Engineer: A methionine on one helix of our target, an NTP-PPase-like protein, sits in the middle of the site, flanked by a proline and a cysteine. The binder is a 74-residue minibinder.

Target sequence: MSFGKAIKAARKAKGMSQLELAMELDVSPMSVCNWEREVSRPNLKLSQVIKDVLGVDVLGDSLFKTLKPLVEQWFVDRGLDKRDGSGQLEKLQEEVDELKQAYIEVNRAEEIDAVGDILVVLIGYCLQRGLDIEECLSVAYNVIKNRTGKVVNGVFVKDV

Starting binder: QIDIEELIEEVDDEEIKEAMREIYEKVKNNPKLRKYLKYYVEEALKDDGEDDDNYYSREEFLEFLSDLKEAVDR

Computed backbone of the complex, before any changes:
Amino acid sequence: MSFGKAIKAARKAKGMSQLELAMELDVSPMSVCNWEREVSRPNLKLSQVIKDVLGVDVLGDSLFKTLKPLVEQWFVDRGLDKRDGSGQLEKLQEEVDELKQAYIEVNRAEEIDAVGDILVVLIGYCLQRGLDIEECLSVAYNVIKNRTGKVVNGVFVKDV
Amino acid sequence: QIDIEELIEEVDDEEIKEAMREIYEKVKNNPKLRKYLKYYVEEALKDDGEDDDNYYSREEFLEFLSDLKEAVDR
Repeated sequence: MSFGKAIKAARKAKGMSQLELAMELDVSPMSVCNWEREVSRPNLKLSQVIKDVLGVDVLGDSLFKTLKPLVEQWFVDRGLDKRDGSGQLEKLQEEVDELKQAYIEVNRAEEIDAVGDILVVLIGYCLQRGLDIEECLSVAYNVIKNRTGKVVNGVFVKDV
Repeated sequence: QIDIEELIEEVDDEEIKEAMREIYEKVKNNPKLRKYLKYYVEEALKDDGEDDDNYYSREEFLEFLSDLKEAVDR
């Protein structure tokens, strides 16, 4: 759910007009309208107040939604969107190896970098293959949400 | 020291201007509600907003004013 849709849904659940929310937050009504239309975002201070008033975390949803198209544009700008995906598979293996090394070395900075690089590789692969990475995640979650099983040696083992 | 009543008269759209006049008469002695009318008046008077692709349709604007009018009538 996008941050603007989340604000609107929570506001309506409390029975508030955009004007009433604006008065509660001490902002212009235009600011509330623009947030719900997603043409602007509340700043960090207002994001905390919105979480307190509506229970909506606007920072979490917006970061991935903001960065994904920027990463895709990075690939497009370099003509990489036209590739067949095989290079990203090789790159994925490299980044997984780097993540394993960061884990062994207990190097948090390199661990963060490697996880981020894996995300970039997967976004690029999906772009190259005509996949929607958000739909891929949705499909995977729908498989696991009702999966039964047990934790064995720290790993979930599904029932047969 | 900007007089909101004078600003309302600068609004180009006659239906919006008349709605603002009607609300102004109800809120002129209420500084809090007058502040919120001023937001709408200032938005209506903005130039084309070259750096702001966000603008409001005439119908959306009339809905904003309707919300304010309802708040005043409570």

Analyst: That is the target's Met30, between Pro29 and Cys33. The binder faces it with its third and fourth helices and the loop joining them. All structures and outcomes here are computed rather than measured, so real binding may differ.

Engineer: Each variant is compared with the parent sequence, the best binder so far. Take tyrosine 56 to glutamate with phenylalanine 64 to valine. Both rings, in the binder's loop and fourth helix respectively, rest on the target's Met30 and Cys33. Tyr56 also touches target Arg37 and hydrogen-bonds to Asn34. What does the pair do?

Analyst: It impairs predicted binding, and no reliable pose emerges. Stripping two rings from a nonpolar patch is the likely cause, though their effects can't be separated.

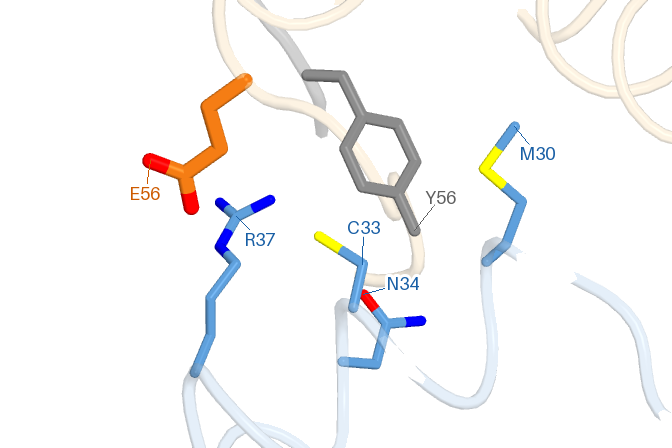
Tyrosine 56 to glutamate, overlaid on the parent's pose near Met30, Cys33, Asn34 and Arg37, with the old side chain gray, the new one orange and target residues blue. Each close-up shows one of several predicted models, with close polar atoms joined by dashes; the description keeps to bonds found in a majority of the models.

Engineer: If you tried tyrosine 56 to tryptophan alone, at that same patch, what would you anticipate?

Analyst: A decline in predicted binding. Again the binder's placement is uncertain. The double ring may be too bulky for the space beside the target's Met30 and Cys33.

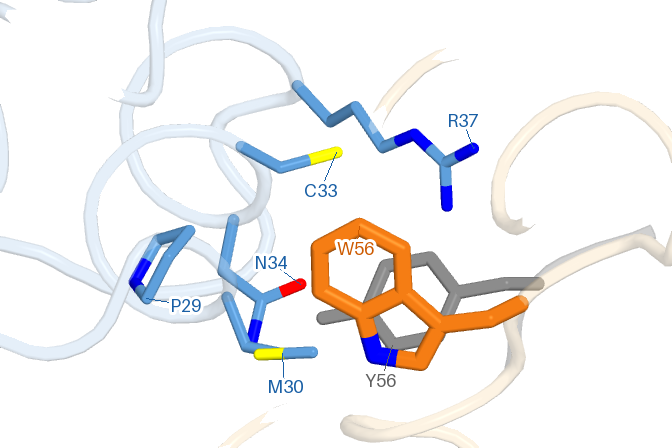
Tyrosine 56 to tryptophan near the target's Pro29, Met30, Cys33, Asn34 and Arg37.

Engineer: The binder's Glu60, in the fourth helix, forms a salt bridge with target Arg37. How would you categorise glutamate 60 to aspartate?

Analyst: Affinity-enhancing in the prediction, so it joins the parent sequence. The bridge persists, although binder Tyr36 loses contact with target Ala22, and binder Tyr56 with Arg37. A shorter, less flexible acid may hold the bridge more economically, but the contacts alone don't explain the gain.

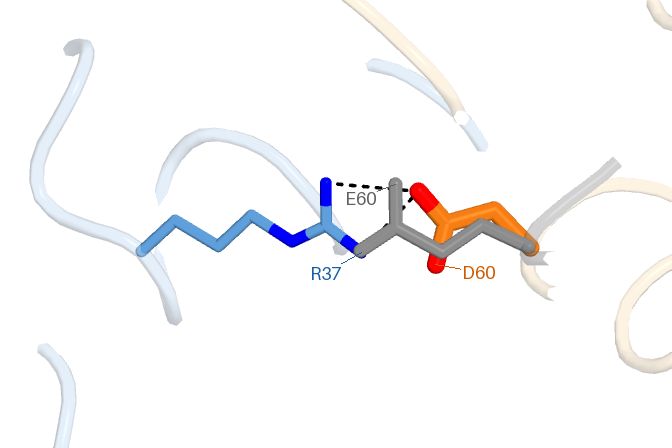
Glutamate 60 to aspartate beside the target's Arg37.

Engineer: Consider lysine 32 to leucine with phenylalanine 64 to tyrosine. Lys32, in the binder's third helix, lies against target Met23, and Phe64 against target Met30 and Cys33. Does this variant show enhanced predicted affinity?

Analyst: No, it is greatly diminished, with no dependable pose. A hydroxyl at position 64 might be awkward to bury, but the leucine could also be responsible.

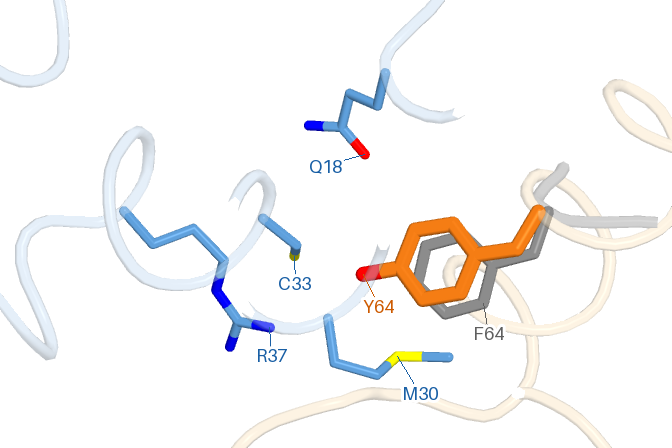
Phenylalanine 64 to tyrosine near the target's Gln18, Met30, Cys33 and Arg37.

Engineer: Ala71, late in the binder's fourth helix, only grazes target Leu19. Would alanine 71 to tyrosine disrupt binding?

Analyst: No, it enhances predicted binding and is carried forward. The ring reaches the target's Leu19, Glu20 and Met23, probably covering surface that a methyl group leaves exposed.

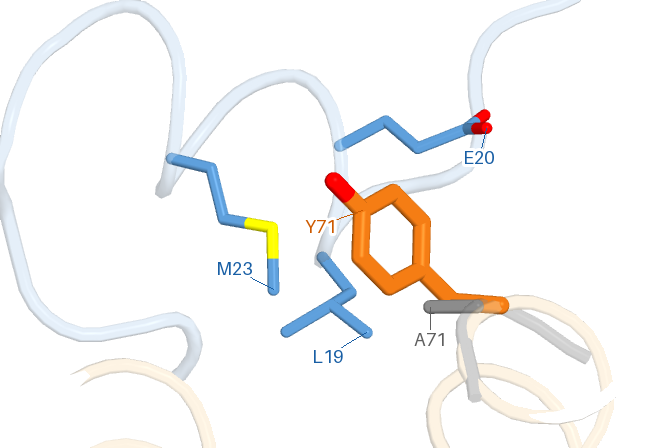
Alanine 71 to tyrosine, with the old binder overlaid on the new pose, beside the target's Leu19, Glu20 and Met23.

Engineer: The binder's Tyr56 now touches target Met30 and Cys33 and hydrogen-bonds to Asn34. Explain what tyrosine 56 to leucine does.

Analyst: It weakens modelled binding, so tyrosine stays. Leucine touches the target's Met30 and Arg37 but misses Cys33 and Asn34. The backbone of binder Asp53 gains a hydrogen bond to Arg37, while binder Asp60 loses its salt bridge. A branched side chain seems a poor stand-in for a flat ring.

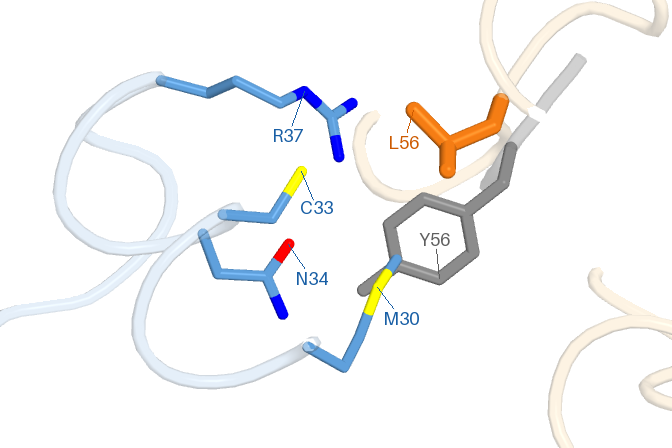
Tyrosine 56 to leucine near the target's Met30, Cys33, Asn34 and Arg37.

Engineer: Asp51, in the binder's loop, makes no lasting contact with the target. What would you expect from aspartate 51 to serine?

Analyst: Essentially no change in predicted binding, and the parent sequence stands. Serine doesn't engage the target either, which presumably explains the indifference.

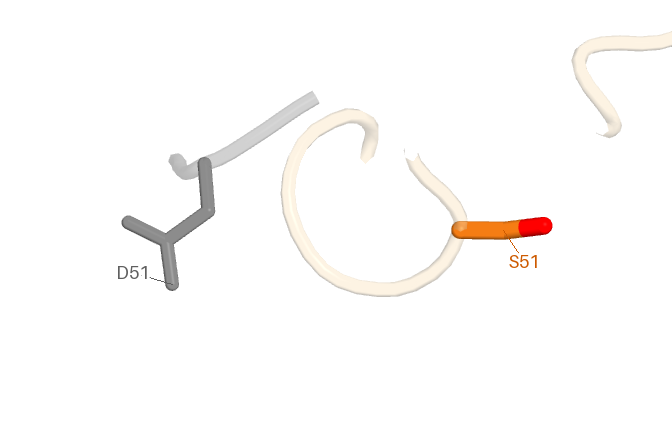
Aspartate 51 to serine, with the old binder overlaid on the new pose and no target residue close enough to draw.

Engineer: Categorise tyrosine 40 to lysine with aspartate 52 to tyrosine. Tyr40, in the binder's third helix, covers target Pro29 and Met30, while Asp52 in the loop has no steady partner.

Analyst: Strongly affinity-reducing, as predicted, and the complex has no convincing pose. I suspect the charge replacing a ring on nonpolar surface, but this pair doesn't isolate it.

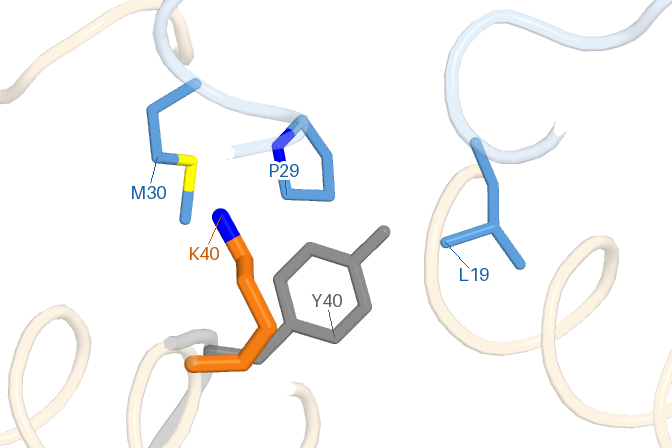
Tyrosine 40 to lysine, overlaid on the parent's pose, near the target's Leu19, Pro29 and Met30.

Engineer: Tyrosine 56 to phenylalanine removes the hydroxyl from the ring that meets target Met30, Cys33 and Asn34. Is predicted affinity higher than the parent's?

Analyst: No, comparable, so tyrosine remains. Phenylalanine touches all three without the hydrogen bond to Asn34. That suggests the ring matters more than the hydroxyl.

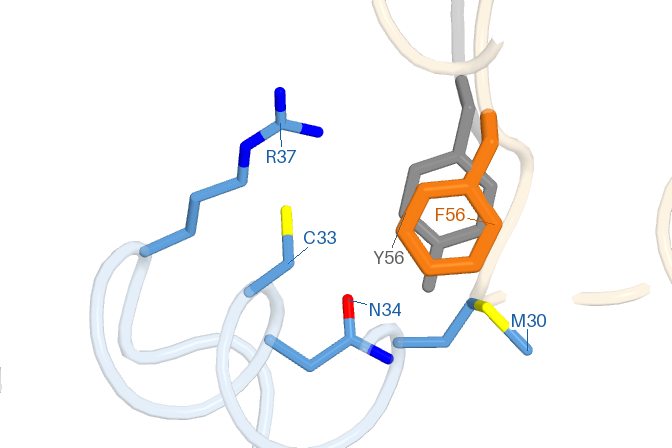
Tyrosine 56 to phenylalanine near the target's Met30, Cys33, Asn34 and Arg37.

Engineer: The binder's Asp60 pairs with target Arg37. Would aspartate 60 to glutamate disrupt binding?

Analyst: Yes, predicted binding suffers, and aspartate stays. Glutamate still forms the bridge, and binder Tyr56 even regains contact with Arg37. The preference for the shorter acid thus holds in both directions, though the contacts don't reveal why.

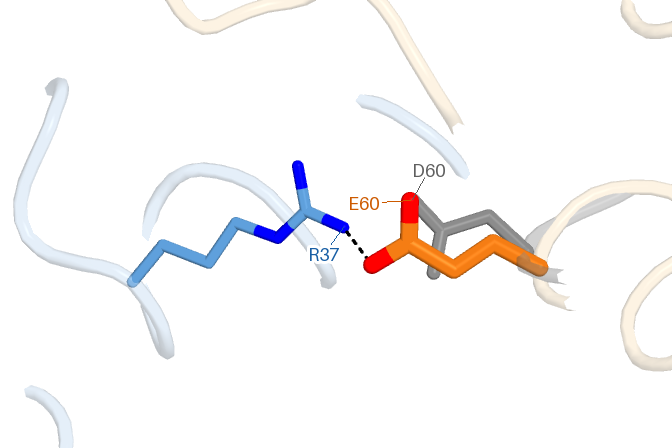
Aspartate 60 to glutamate beside the target's Arg37.

Engineer: Tyr39, in the binder's third helix, lies over target Ser28 and Pro29. What does tyrosine 39 to aspartate do?

Analyst: It severely impairs predicted binding. Aspartate touches target Met30 instead, and the interface shifts. Binder Lys35 loses its salt bridge to target Asp26, binder Tyr40 leaves Pro29, and binder Phe64 trades Cys33 for Pro29. A new backbone hydrogen bond from binder Tyr55 to target Arg37 doesn't compensate. Aromatic rings stack well on proline, so Tyr39 probably helps hold the helix in register.

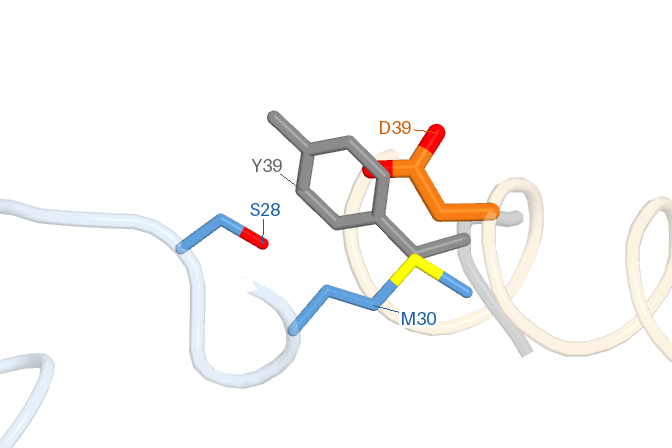
Tyrosine 39 to aspartate, with the old binder overlaid on the new pose, near the target's Ser28 and Met30.

Engineer: If you tried tyrosine 40 to arginine, replacing the ring on target Pro29 and Met30, what would you anticipate?

Analyst: A steep decline in predicted binding, with no trustworthy pose. This substitution comes alone and agrees with the lysine variant: that nonpolar surface appears to suit a ring far better than a long, positive side chain.

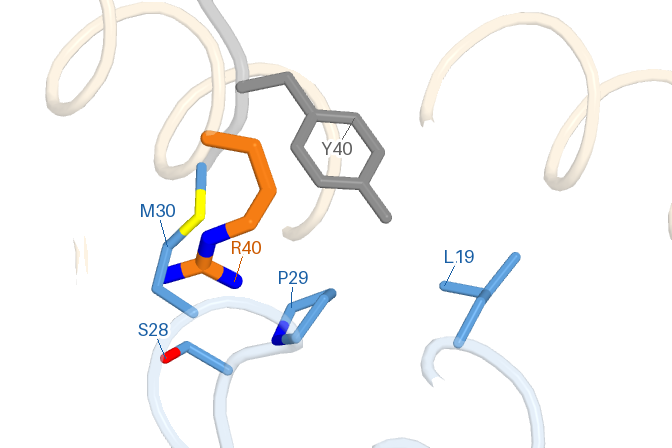
Tyrosine 40 to arginine, overlaid on the parent's pose, near the target's Leu19, Ser28, Pro29 and Met30.

Engineer: How would you categorise lysine 32 to arginine with leucine 68 to phenylalanine? In the current parent, Lys32 has no steady contact, and Leu68, in the fourth helix, touches target Leu19.

Analyst: Affinity-enhancing by prediction, and both enter the parent sequence. Arg32 lies along target Met23 and hydrogen-bonds to its backbone, while Phe68 keeps the Leu19 contact. Binder Tyr36 regains target Ala22 and hydrogen-bonds to the backbones of Ala22 and Val27. This side of the interface may sit more snugly, but neither substitution can be credited alone.

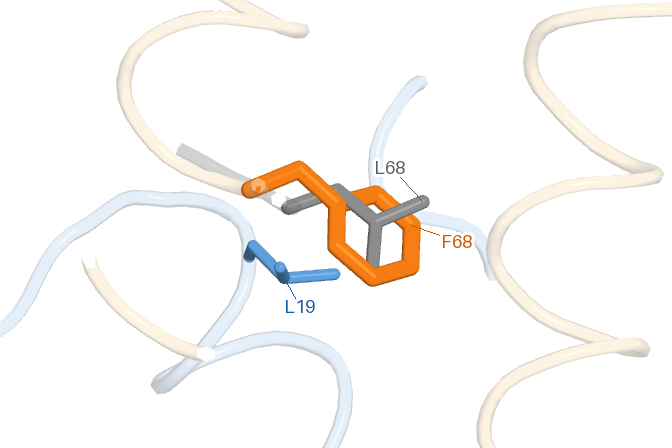
Leucine 68 to phenylalanine beside the target's Leu19.

Engineer: Binder Tyr56 still contacts target Met30, Cys33 and Asn34. Does the tyrosine 56 to histidine variant show enhanced predicted affinity?

Analyst: No, diminished. Histidine keeps Met30 and Cys33 but hydrogen-bonds to target Arg37 instead of Asn34, and the backbone of binder Tyr55 also bonds to Arg37. Since phenylalanine manages without the Asn34 bond, the smaller, more polar ring is the likelier problem.

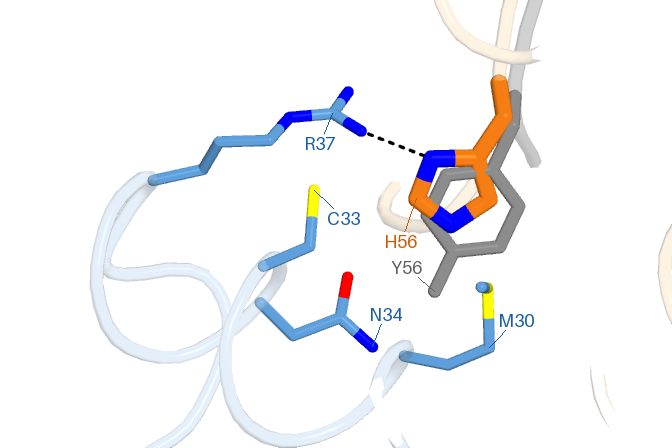
Tyrosine 56 to histidine near the target's Met30, Cys33, Asn34 and Arg37.

Engineer: Would glutamate 43 to glycine with aspartate 60 to glutamate disrupt binding? Glu43, in the binder's third helix, leans on target Met30, and Asp60 bridges to target Arg37.

Analyst: Yes, predicted binding drops sharply. Glycine makes no steady contact, Glu60 only brushes Arg37, and binder Phe64 loses target Cys33. Binder Arg32 gains a salt bridge to target Asp26 and binder Asp53 touches target Val39, but these aren't enough. Glutamate 60 is already unfavorable alone, and glycine may add to the damage by uncovering Met30 and loosening the helix.

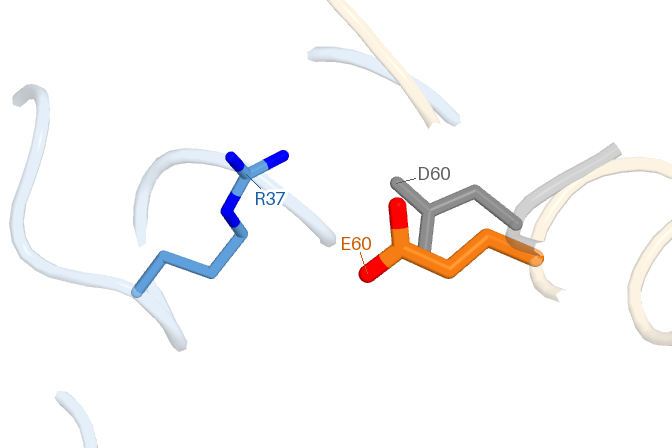
Aspartate 60 to glutamate beside the target's Arg37.

Engineer: Lys35, in the binder's third helix, forms a salt bridge with target Asp26. Explain what lysine 35 to glutamate does.

Analyst: It leaves predicted binding about the same, so lysine stays. Glu35 has no steady contact, but binder Arg32 takes over the bridge to Asp26, which may cushion the charge reversal.

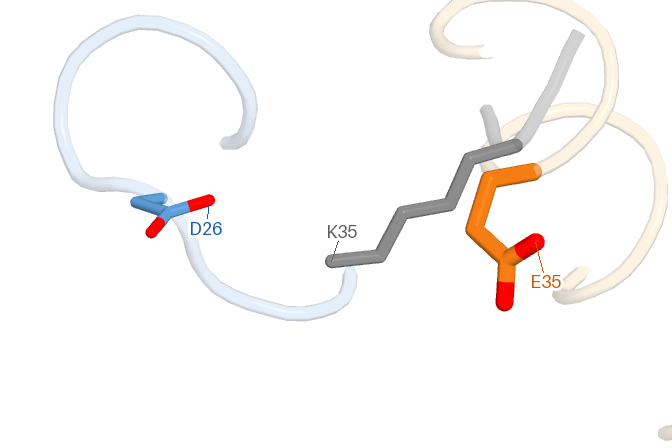
Lysine 35 to glutamate near the target's Asp26.

Engineer: Which design is best overall?

Analyst: The one carrying lysine 32 to arginine, glutamate 60 to aspartate, leucine 68 to phenylalanine and alanine 71 to tyrosine. It is predicted to bind far better than the starting binder, with a confidently modelled interface.

Final binder: QIDIEELIEEVDDEEIKEAMREIYEKVKNNPRLRKYLKYYVEEALKDDGEDDDNYYSREDFLEFLSDFKEYVDR

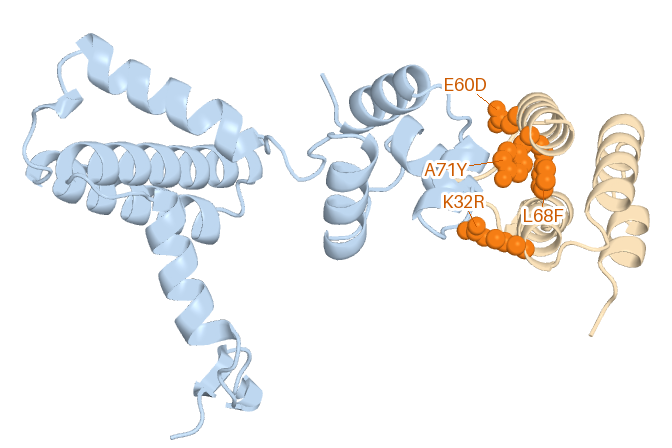
The whole final complex, with the target pale blue, the binder pale orange and side chains that differ from the start as orange spheres.

Engineer: So what does this target want from a binder?

Analyst: The predictions favor aromatic rings around the target's Pro29, Met30 and Cys33: the binder's Tyr39, Tyr40 and Phe64, plus tyrosine or phenylalanine at 56. Glu43 also touches Met30, although it and Phe64 are only ever replaced in paired substitutions. Over the target's Leu19 and Met23, the predictions favor a large side chain such as tyrosine at 71 and the combination of Arg32 and Phe68, with binder Tyr36 packing there and bonding to the target's backbone.

At the edges, target Arg37 prefers aspartate to glutamate at binder position 60. The bridge from binder Lys35 to target Asp26 looks replaceable when Arg32 is present, and position 51 tolerates serine. The predictions argue against aspartate at 39, positive charge at 40, and tryptophan, leucine or histidine at 56.